# Nanobody designs against a bacterial acylphosphatase

The target, bacterial acylphosphatase: MISAHILLGGIVQGVGFRWFVRREADRLGLTGTVKNLADGSVEIHVEGEREVIDDFVELLKVGNGFSRVDSCRLNLSDDLRGYKEFKILLTGY

The starting nanobody, numbered sequentially along its chain: EVQLVESGGGVVQPGGSLRLSCVASRIDISSSAMAWYRQTPGNQRDWLATITRSGRIFYADSVKGRFTVSRDNAKNTVYLQMNSLRPEDTALYYCRDVNNNYWGQGTLVTVSS

A model of the two together, with the target as the first chain:
């Protein structure tokens, strides 16, 4: 169990991407959050096994057919928040 | 320079099979997800299948049960086995190194009687 902080840039807002992220996280048994940031990027906090998180990032880079990921920043940590599910955070961009 | 080279395309009758190969050079695909796409004239590339570096496999609904992706890291190669081919599978087929965003030139598959 590790945590990851992921920042994705490109065409990732307004294209159904946050719902795609949640669906992939749920499929892989990952917990955490996703939200849009004001600068147009998407921020993800996710917890799970390292191998599964690596697969998750790869799937996000493939995208949903409407998104384009141009940049990805990934920071890993052993510091767990203890998320119980994967949620879309709906408070602003 | 990095190259992905697809091969194995050709003309086949409906119901037939083909096996595509994608050979990578000057990168090591063992650290990447590899994916297959196809494209018809005037359309965007359609995603078909992904094999992650850990070996998890995902398919588009349109090819599930007919296509099988696999990889041989020792040969730096990814494969697409295509069975039960249909005329609508006619397209230019591309492989992609997802992590590094490299694309091959494509191999043409024509399904026609």
């Amino acid at each position: 169990m590790i945590s990851a902080h992921i920042l994705l840039g490109g065409i990732v807002q307004g294209v159904g991407f946050r719902w795609f992220v949640r669906r992939e996280a749920d499929r892989l048994g990952l917990t955490g959050t996703v939200k849009n940031l004001a600068d147009g990027s998407v921020e993800i906090h996710v917890e799970g096994e390292r191998e599964v998180i690596d697969d998750f990032v790869e799937l996000l880079k493939v995208g949903n057919g409407f998104s384009r990921v141009d940049s990805c920043r990934l920071n890993l940590s052993d510091d767990l928040r203890g998320y119980k599910e994967f949620k879309i955070l709906l408070t602003g961009y | 320079e990095v190259q992905l080279v697809e091969s194995g395309g050709g003309v086949v009758q409906p119901g037939g099979s083909l096996r595509l190969s994608c050979v990578a050079s000057r990168i090591d695909i063992s650290s990447s997800a590899m994916a297959w796409y196809r494209q018809t004239p005037g359309n965007q590339r359609d995603w078909l299948a992904t094999i992650t570096r850990s070996g998890r496999i995902f398919y588009a609904d349109s090819v599930k049960g007919r296509f099988t992706v696999s990889r041989d890291n020792a040969k730096n190669t990814v494969y697409l086995q295509m069975n039960s081919l249909r005329p609508e599978d006619t397209a230019l087929y591309y492989c992609r190194d997802v992590n590094n965003n490299y694309w091959g030139q494509g191999t043409l598959v024509t399904v026609s009687s």

All structures and binding outcomes here are computed predictions, not measurements.

## Design 1

Q: In the starting nanobody, our first template, CDR2's Arg53 packs against the target's Asp54 and Glu58, forms salt bridges with both, and makes a backbone hydrogen bond to Glu58. What does tyrosine in place of Arg53 do?

A: Predicted binding is weaker, so the template stays. Tyrosine still packs against both acids and hydrogen-bonds to Asp54, but the salt bridges and backbone bond are gone. A neutral ring probably suits this acidic helix less well than a positive charge.

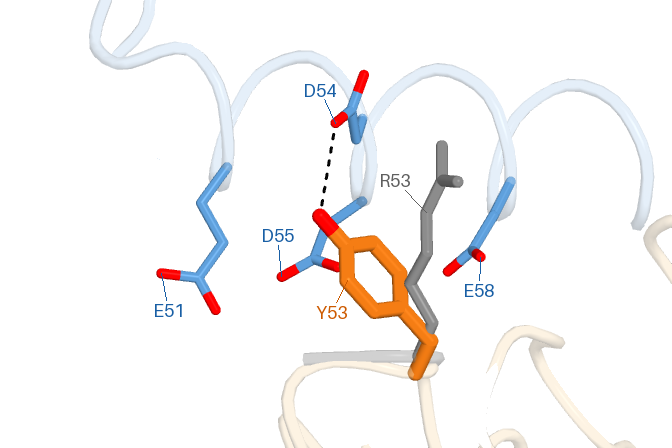
Tyrosine in place of Arg53 near target Glu51, Asp54, Asp55 and Glu58, with the old side chain gray, the new one orange and target residues blue. Here and below, any dashes link polar atoms that lie close in one sampled model; the description keeps to bonds found in a majority of the models.

## Design 2

Q: The binder's Thr52 and Ser54 hydrogen-bond to target Asp55, while in CDR3 Val98 rests on target Lys61 and Val62, and Asn99 hydrogen-bonds to target Glu58. What follows from serine in place of Thr52, threonine in place of Ser54, alanine in place of Val98 and glutamate in place of Asn99?

A: This design is predicted to bind much more weakly, with no reliable placement on the target. Glutamate may repel Glu58 and the smaller side chains may lose packing, but these effects cannot be separated.

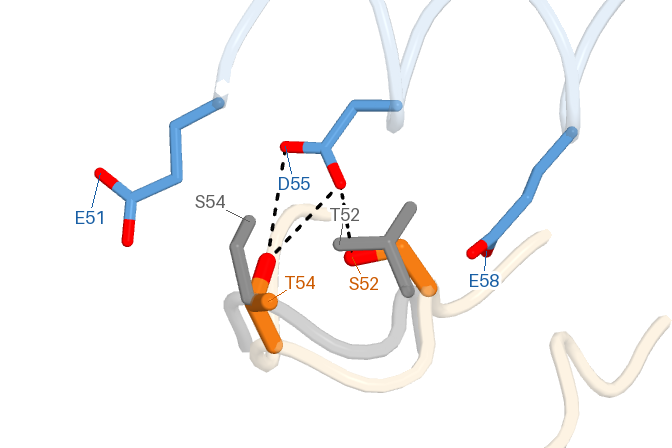
Serine in place of Thr52 and threonine in place of Ser54, with target Glu51, Asp55 and Glu58.

## Design 3

Q: Ala33, in the binder's CDR1, packs against target Glu58. How does asparagine in place of Ala33 fare?

A: Predicted binding is far weaker, and the model finds no convincing complex. Asparagine can donate hydrogen bonds to an acid, but there is probably too little room for it here.

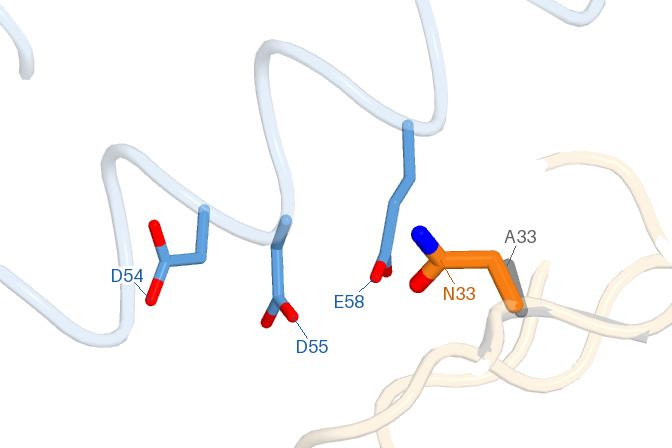
Asparagine in place of Ala33, overlaid on the template's pose beside target Asp54, Asp55 and Glu58.

## Design 4

Q: The binder's Ala33 and Asn99 contact target Glu58, and Thr52 contacts target Asp55. Its Arg56 forms a salt bridge with Asp55 and leans on target Leu28. What about lysine in place of Ala33, arginine in place of Thr52, asparagine in place of Arg56 and arginine in place of Asn99?

A: The nanobody is predicted to bind far more weakly, and its position becomes uncertain. Positive charge might suit these acids, but long side chains may not fit where short ones sat. Removing Arg56 could also contribute.

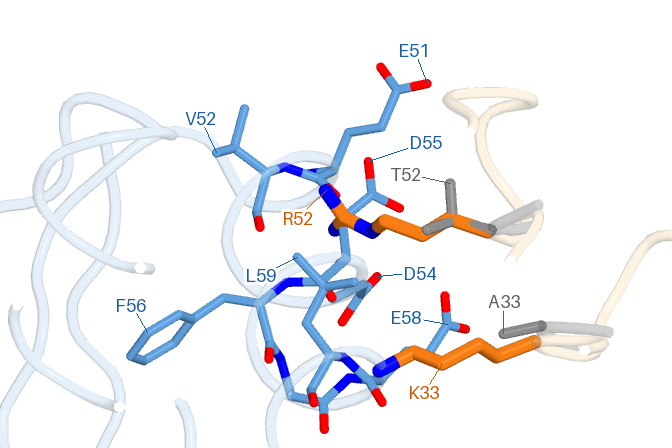
Arginine in place of Thr52 and lysine in place of Ala33, overlaid on the template's pose near target Asp54, Asp55, Glu58 and Leu59.

## Design 5

Q: What does lysine in place of Ala33, the small binder residue against target Glu58, do on its own?

A: Again predicted binding is much weaker, with no dependable pose. Since both asparagine and lysine do poorly here, size seems to matter more than a complementary charge.

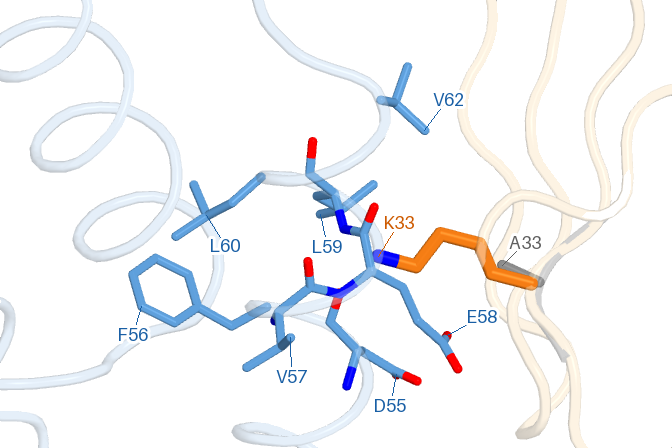
Lysine in place of Ala33, overlaid on the template's pose near target Asp55, Glu58, Leu59 and Val62.

## Design 6

Q: Phe58, in the binder's CDR2, lies against the target's Arg27 and Leu59. What is the effect of glycine in place of Phe58?

A: The design is predicted to bind much more weakly. Glycine hardly reaches either residue. Binder Trp47, Thr50 and Thr52 gain contacts with target Asn64, Leu59 and Glu58 respectively, but CDR3 loses its hold on target Lys61 and Glu58. Removing the ring probably leaves a hydrophobic gap that this shift cannot make up for.

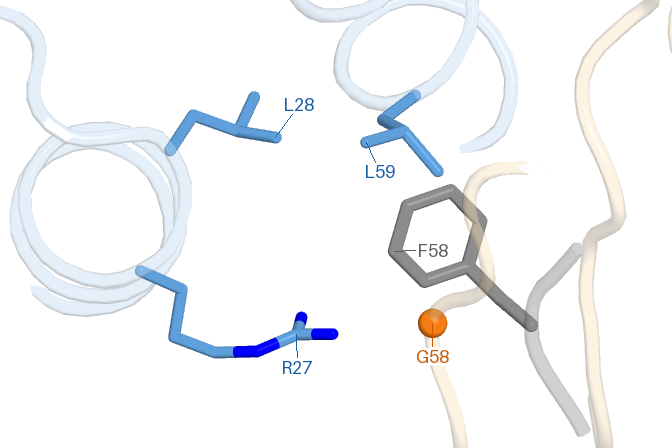
Glycine in place of Phe58, with target Arg27, Leu28 and Leu59.

## Design 7

Q: The binder's Thr50 grazes target Leu59 and Val62, and Arg96 grazes target Lys61 and Val62. Ser54 and Asn99 hydrogen-bond to target Asp55 and Glu58 respectively. What happens with isoleucine in place of Thr50, threonine in place of Ser54, glutamate in place of Arg96 and aspartate in place of Asn99?

A: Predicted binding is far weaker, and no trustworthy arrangement emerges. Two new acids facing an acidic helix are a plausible cause, though no substitution is isolated.

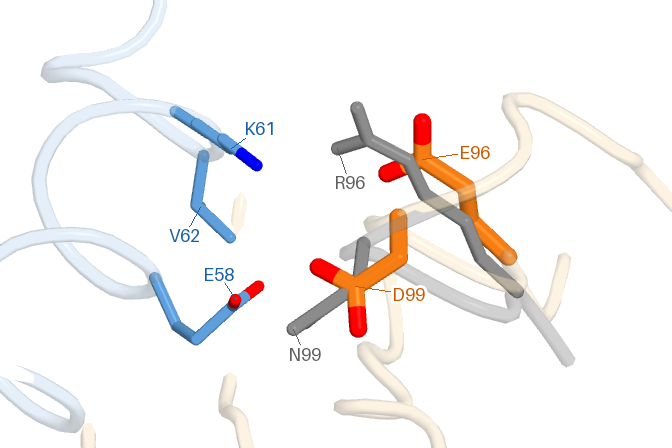
Aspartate in place of Asn99 and glutamate in place of Arg96, with target Glu58, Lys61 and Val62.

## Design 8

Q: The binder's Asp28, Ile29 and Ile57 make no lasting target contact, and Ser32 only brushes target Glu58. What comes of serine in place of Asp28, valine in place of Ile29, valine in place of Ser32 and leucine in place of Ile57?

A: Predicted binding is about the same, and the template is retained. None of the new residues steadily touches the target, which probably explains the tolerance.

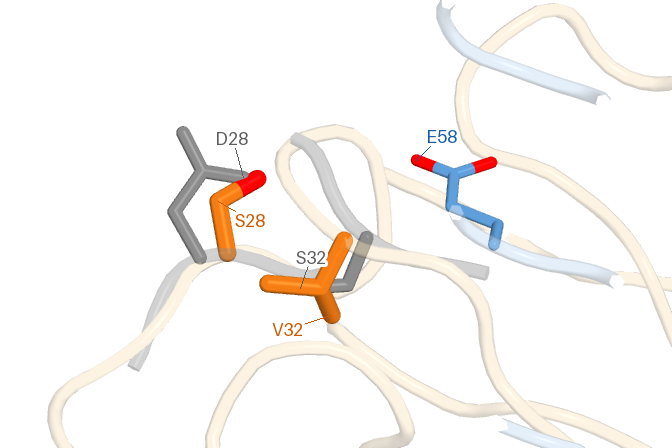
Valine in place of Ser32 and serine in place of Asp28, with target Glu58.

## Design 9

Q: The binder's Thr52 and Arg56 engage target Asp55, Arg53 pairs with target Asp54 and Glu58, and Asn99 also bonds to Glu58. How does the nanobody fare with lysine in place of Thr52, histidine in place of Arg53, tyrosine in place of Arg56 and histidine in place of Asn99?

A: It is predicted to bind far more weakly and has no well-defined pose. Losing both arginines and crowding position 52 could each contribute.

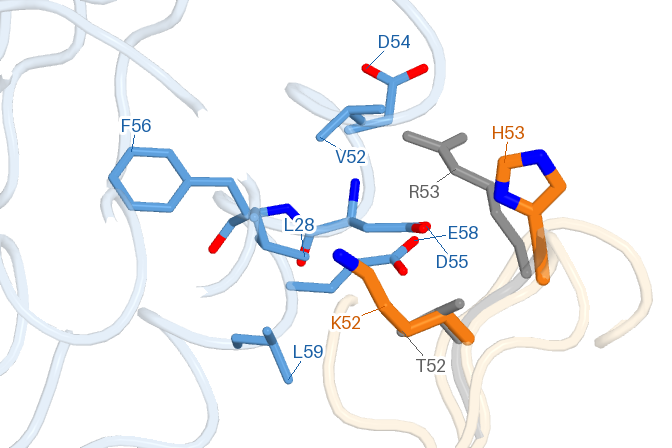
Lysine in place of Thr52 and histidine in place of Arg53, overlaid on the template's pose near target Asp54, Asp55 and Glu58.

## Design 10

Q: The binder's Ser31 has no steady partner, while Thr52 meets target Asp55, Phe58 meets target Arg27 and Leu59, and Asn99 meets target Glu58. What results from aspartate in place of Ser31, tyrosine in place of Thr52, tyrosine in place of Phe58 and serine in place of Asn99?

A: Much weaker binding is predicted, and the model cannot place the nanobody reliably. A bulky ring at position 52 is one suspect among the four substitutions.

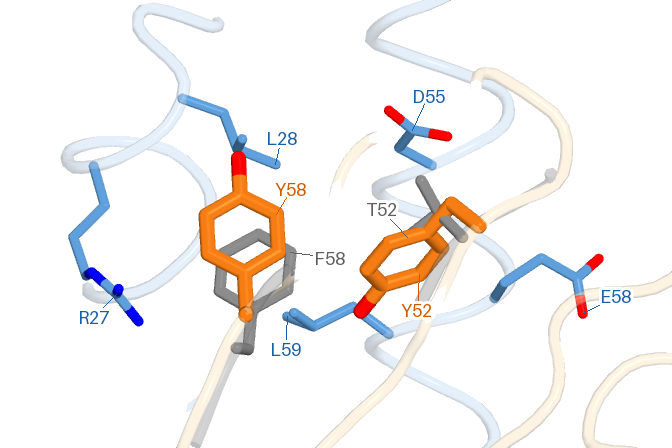
Tyrosine in place of both Thr52 and Phe58, with target Arg27, Leu28, Asp55, Glu58 and Leu59.

## Design 11

Q: Binder Arg53 forms salt bridges with target Asp54 and Glu58. What does glutamate in place of Arg53 do?

A: Predicted binding becomes far weaker, with no credible pose. Neutral tyrosine costs less than this, which suggests that glutamate adds repulsion to the loss of the salt bridges.

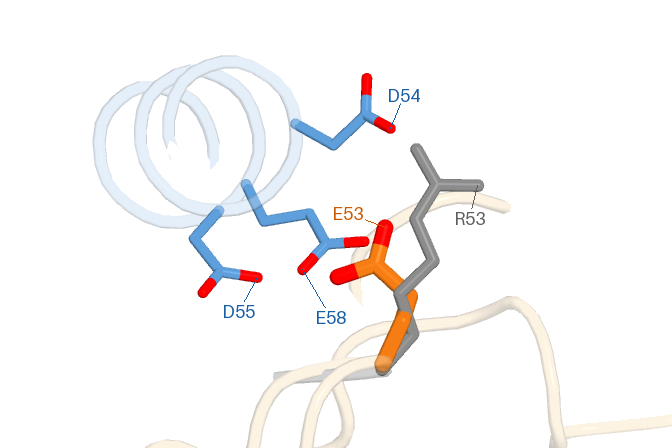
Glutamate in place of Arg53, overlaid on the template's pose beside target Asp54, Asp55 and Glu58.

## Design 12

Q: Binder Arg56 packs against target Leu28 and pairs with target Asp55. What about isoleucine in place of Arg56?

A: This nanobody is predicted to bind much more weakly, and its placement is uncertain. Isoleucine could suit a leucine neighbor, but it probably lacks the reach and charge that this spot beside Asp55 favors.

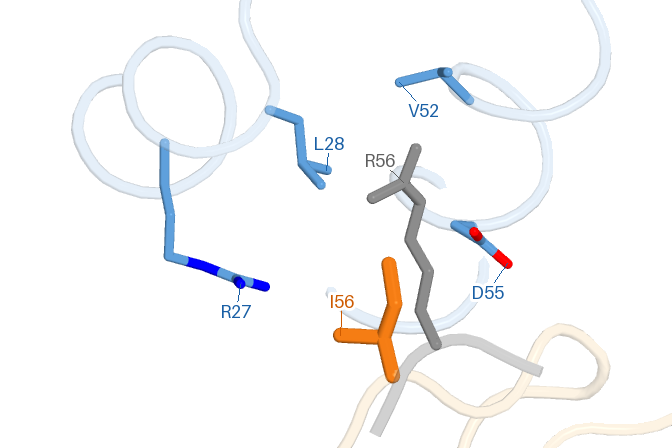
Isoleucine in place of Arg56, with target Arg27, Leu28, Val52 and Asp55.

## Design 13

Q: Asp28, in the binder's CDR1, has no lasting contact with the target. What does serine in place of Asp28 do alone?

A: Predicted binding is essentially unchanged, and the substitution is not carried forward. Serine also stays clear of the target, so the charge removed is probably too distant to matter.

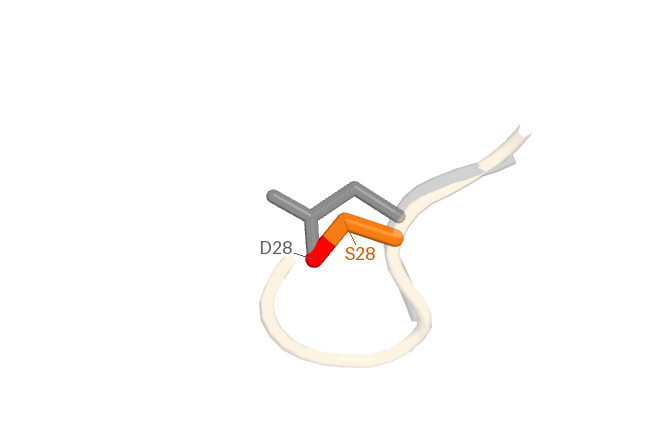
Serine in place of Asp28, with no target residue near enough to be drawn.

## Design 14

Q: Arg96, in the binder's CDR3, only lightly touches target Lys61 and Val62. What is the effect of asparagine in place of Arg96?

A: Predicted binding is much weaker, and no reliable complex forms in the model. Such faint contacts do not explain the loss. A long, positive side chain may support the loop's shape or complement the target's overall acidity.

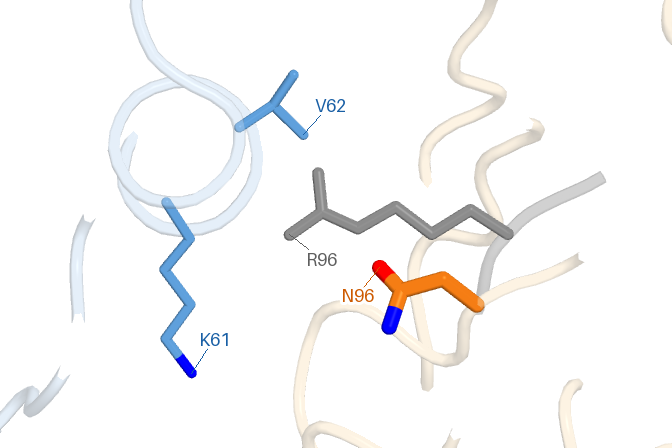
Asparagine in place of Arg96, with target Lys61 and Val62.

## Design 15

Q: The binder's Ser31 has no steady contact, Ser54 touches target Glu51 and hydrogen-bonds to target Asp55, Phe58 rests on target Arg27 and Leu59, and Arg96 skims target Lys61 and Val62. What follows from asparagine in place of Ser31, arginine in place of Ser54, isoleucine in place of Phe58 and lysine in place of Arg96?

A: The design is predicted to bind more tightly and becomes the template. Binder Arg54 packs against Glu51 and Asp55, and Ile58 against target Phe20 and Leu59, while Asn31 and Lys96 have no steady partners. Framework Trp47 gains contact with the target's Asn64 and Gly65 loop, and binder Thr50 packs on Leu59. Binder Val98 loses its packing on Lys61, as does Asn99 on target Glu58.

Added positive charge beside the acids and a better hydrophobic fit may both help, but no single substitution can be credited.

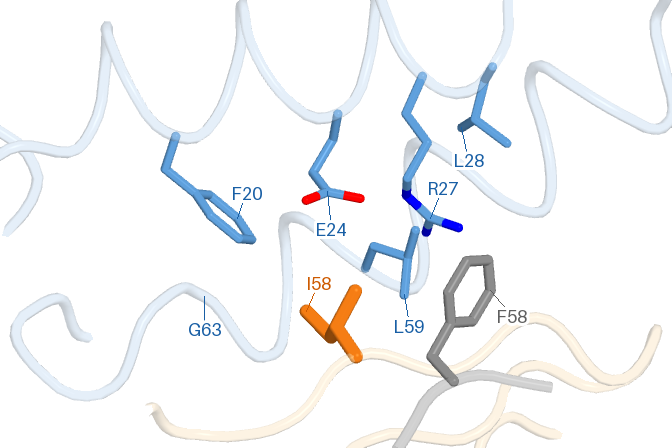
Isoleucine in place of Phe58, with target Phe20, Glu24, Arg27, Leu28, Leu59 and Gly63.

## Design 16

Q: The new template still has Ala33 against target Glu58. How does glycine in place of Ala33 fare?

A: Predicted binding is much stronger, and this design takes over as the template. The backbone of Gly33 hydrogen-bonds to Glu58. Packing is also gained between binder Ala35 and target Val62, binder Arg53 and target Asp54, and binder Asn99 and Glu58. Removing the methyl group probably lets the helix settle closer, consistent with the poor results for asparagine and lysine here.

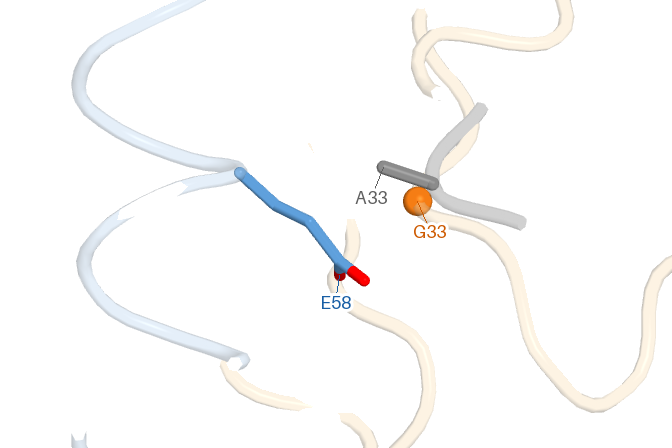
Glycine in place of Ala33, with target Glu58.

## Design 17

Q: Binder Asn99 now packs against target Glu58. What does histidine in place of Asn99 do?

A: The nanobody is predicted to bind far more weakly, so the template keeps asparagine. Histidine only grazes target Lys61. Binder Gly33 loses its backbone bond to Glu58, and Arg53 its packing on target Asp54, suggesting that the ring disturbs the close fit around Glu58.

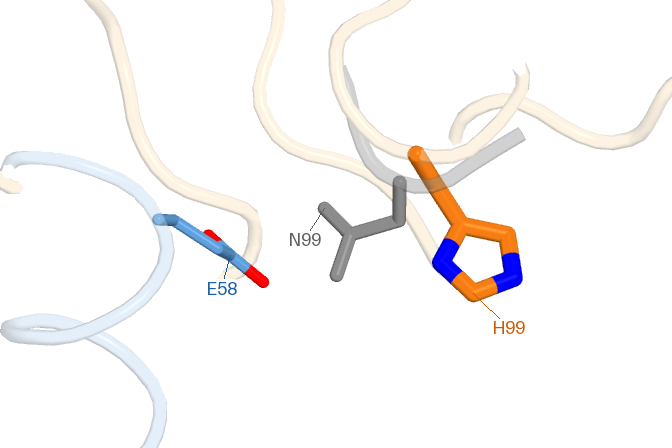
Histidine in place of Asn99, with target Glu58.

## What this target wants from a binder

Design 16 is the best overall, with a confidently modelled interface and much stronger predicted binding than the start. It carries Asn31, Gly33, Arg54, Ile58 and Lys96.

Its sequence: EVQLVESGGGVVQPGGSLRLSCVASRIDISNSGMAWYRQTPGNQRDWLATITRRGRIIYADSVKGRFTVSRDNAKNTVYLQMNSLRPEDTALYYCKDVNNNYWGQGTLVTVSS

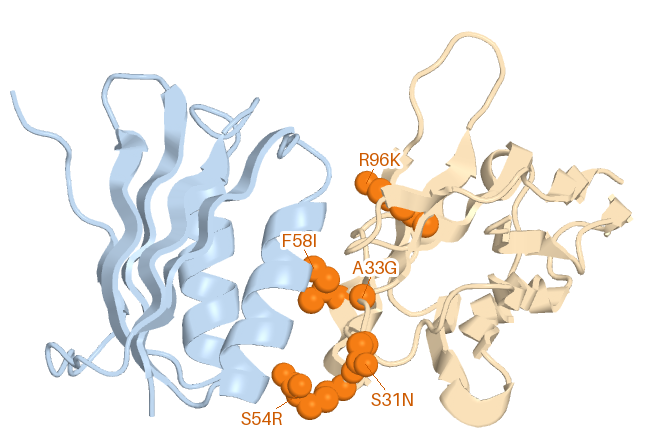
The whole final complex, with the target pale blue, the binder pale orange and the side chains that differ from the start as orange spheres.

The predictions favor positive CDR2 side chains along the target's acidic helix. In the final model, binder Arg53 forms a salt bridge with target Glu58, and binder Arg54 with target Asp55. Binder Arg56 is worth keeping, although it now only packs on target Leu28.

Close to the helix, they favor compact binder residues: glycine at 33, whose backbone bonds to Glu58, asparagine at 99 alongside, and threonine at 52, bonded to Asp55. Position 52 was never varied alone, so its preference is less certain.

Nonpolar packing completes the modelled interface. Binder Ile58 covers target Phe20 and Leu59, while binder Ala35, Trp47, Thr50 and Val98 surround target Val62. A long, positive residue also seems preferred at binder position 96, despite little direct contact.

The predictions argue against enlarging binder residue 33, replacing the arginines at 53 or 56, stripping the side chain from 58, or placing asparagine at 96 or histidine at 99. Above all, they favor charge that complements the acidic helix only where there is room for it.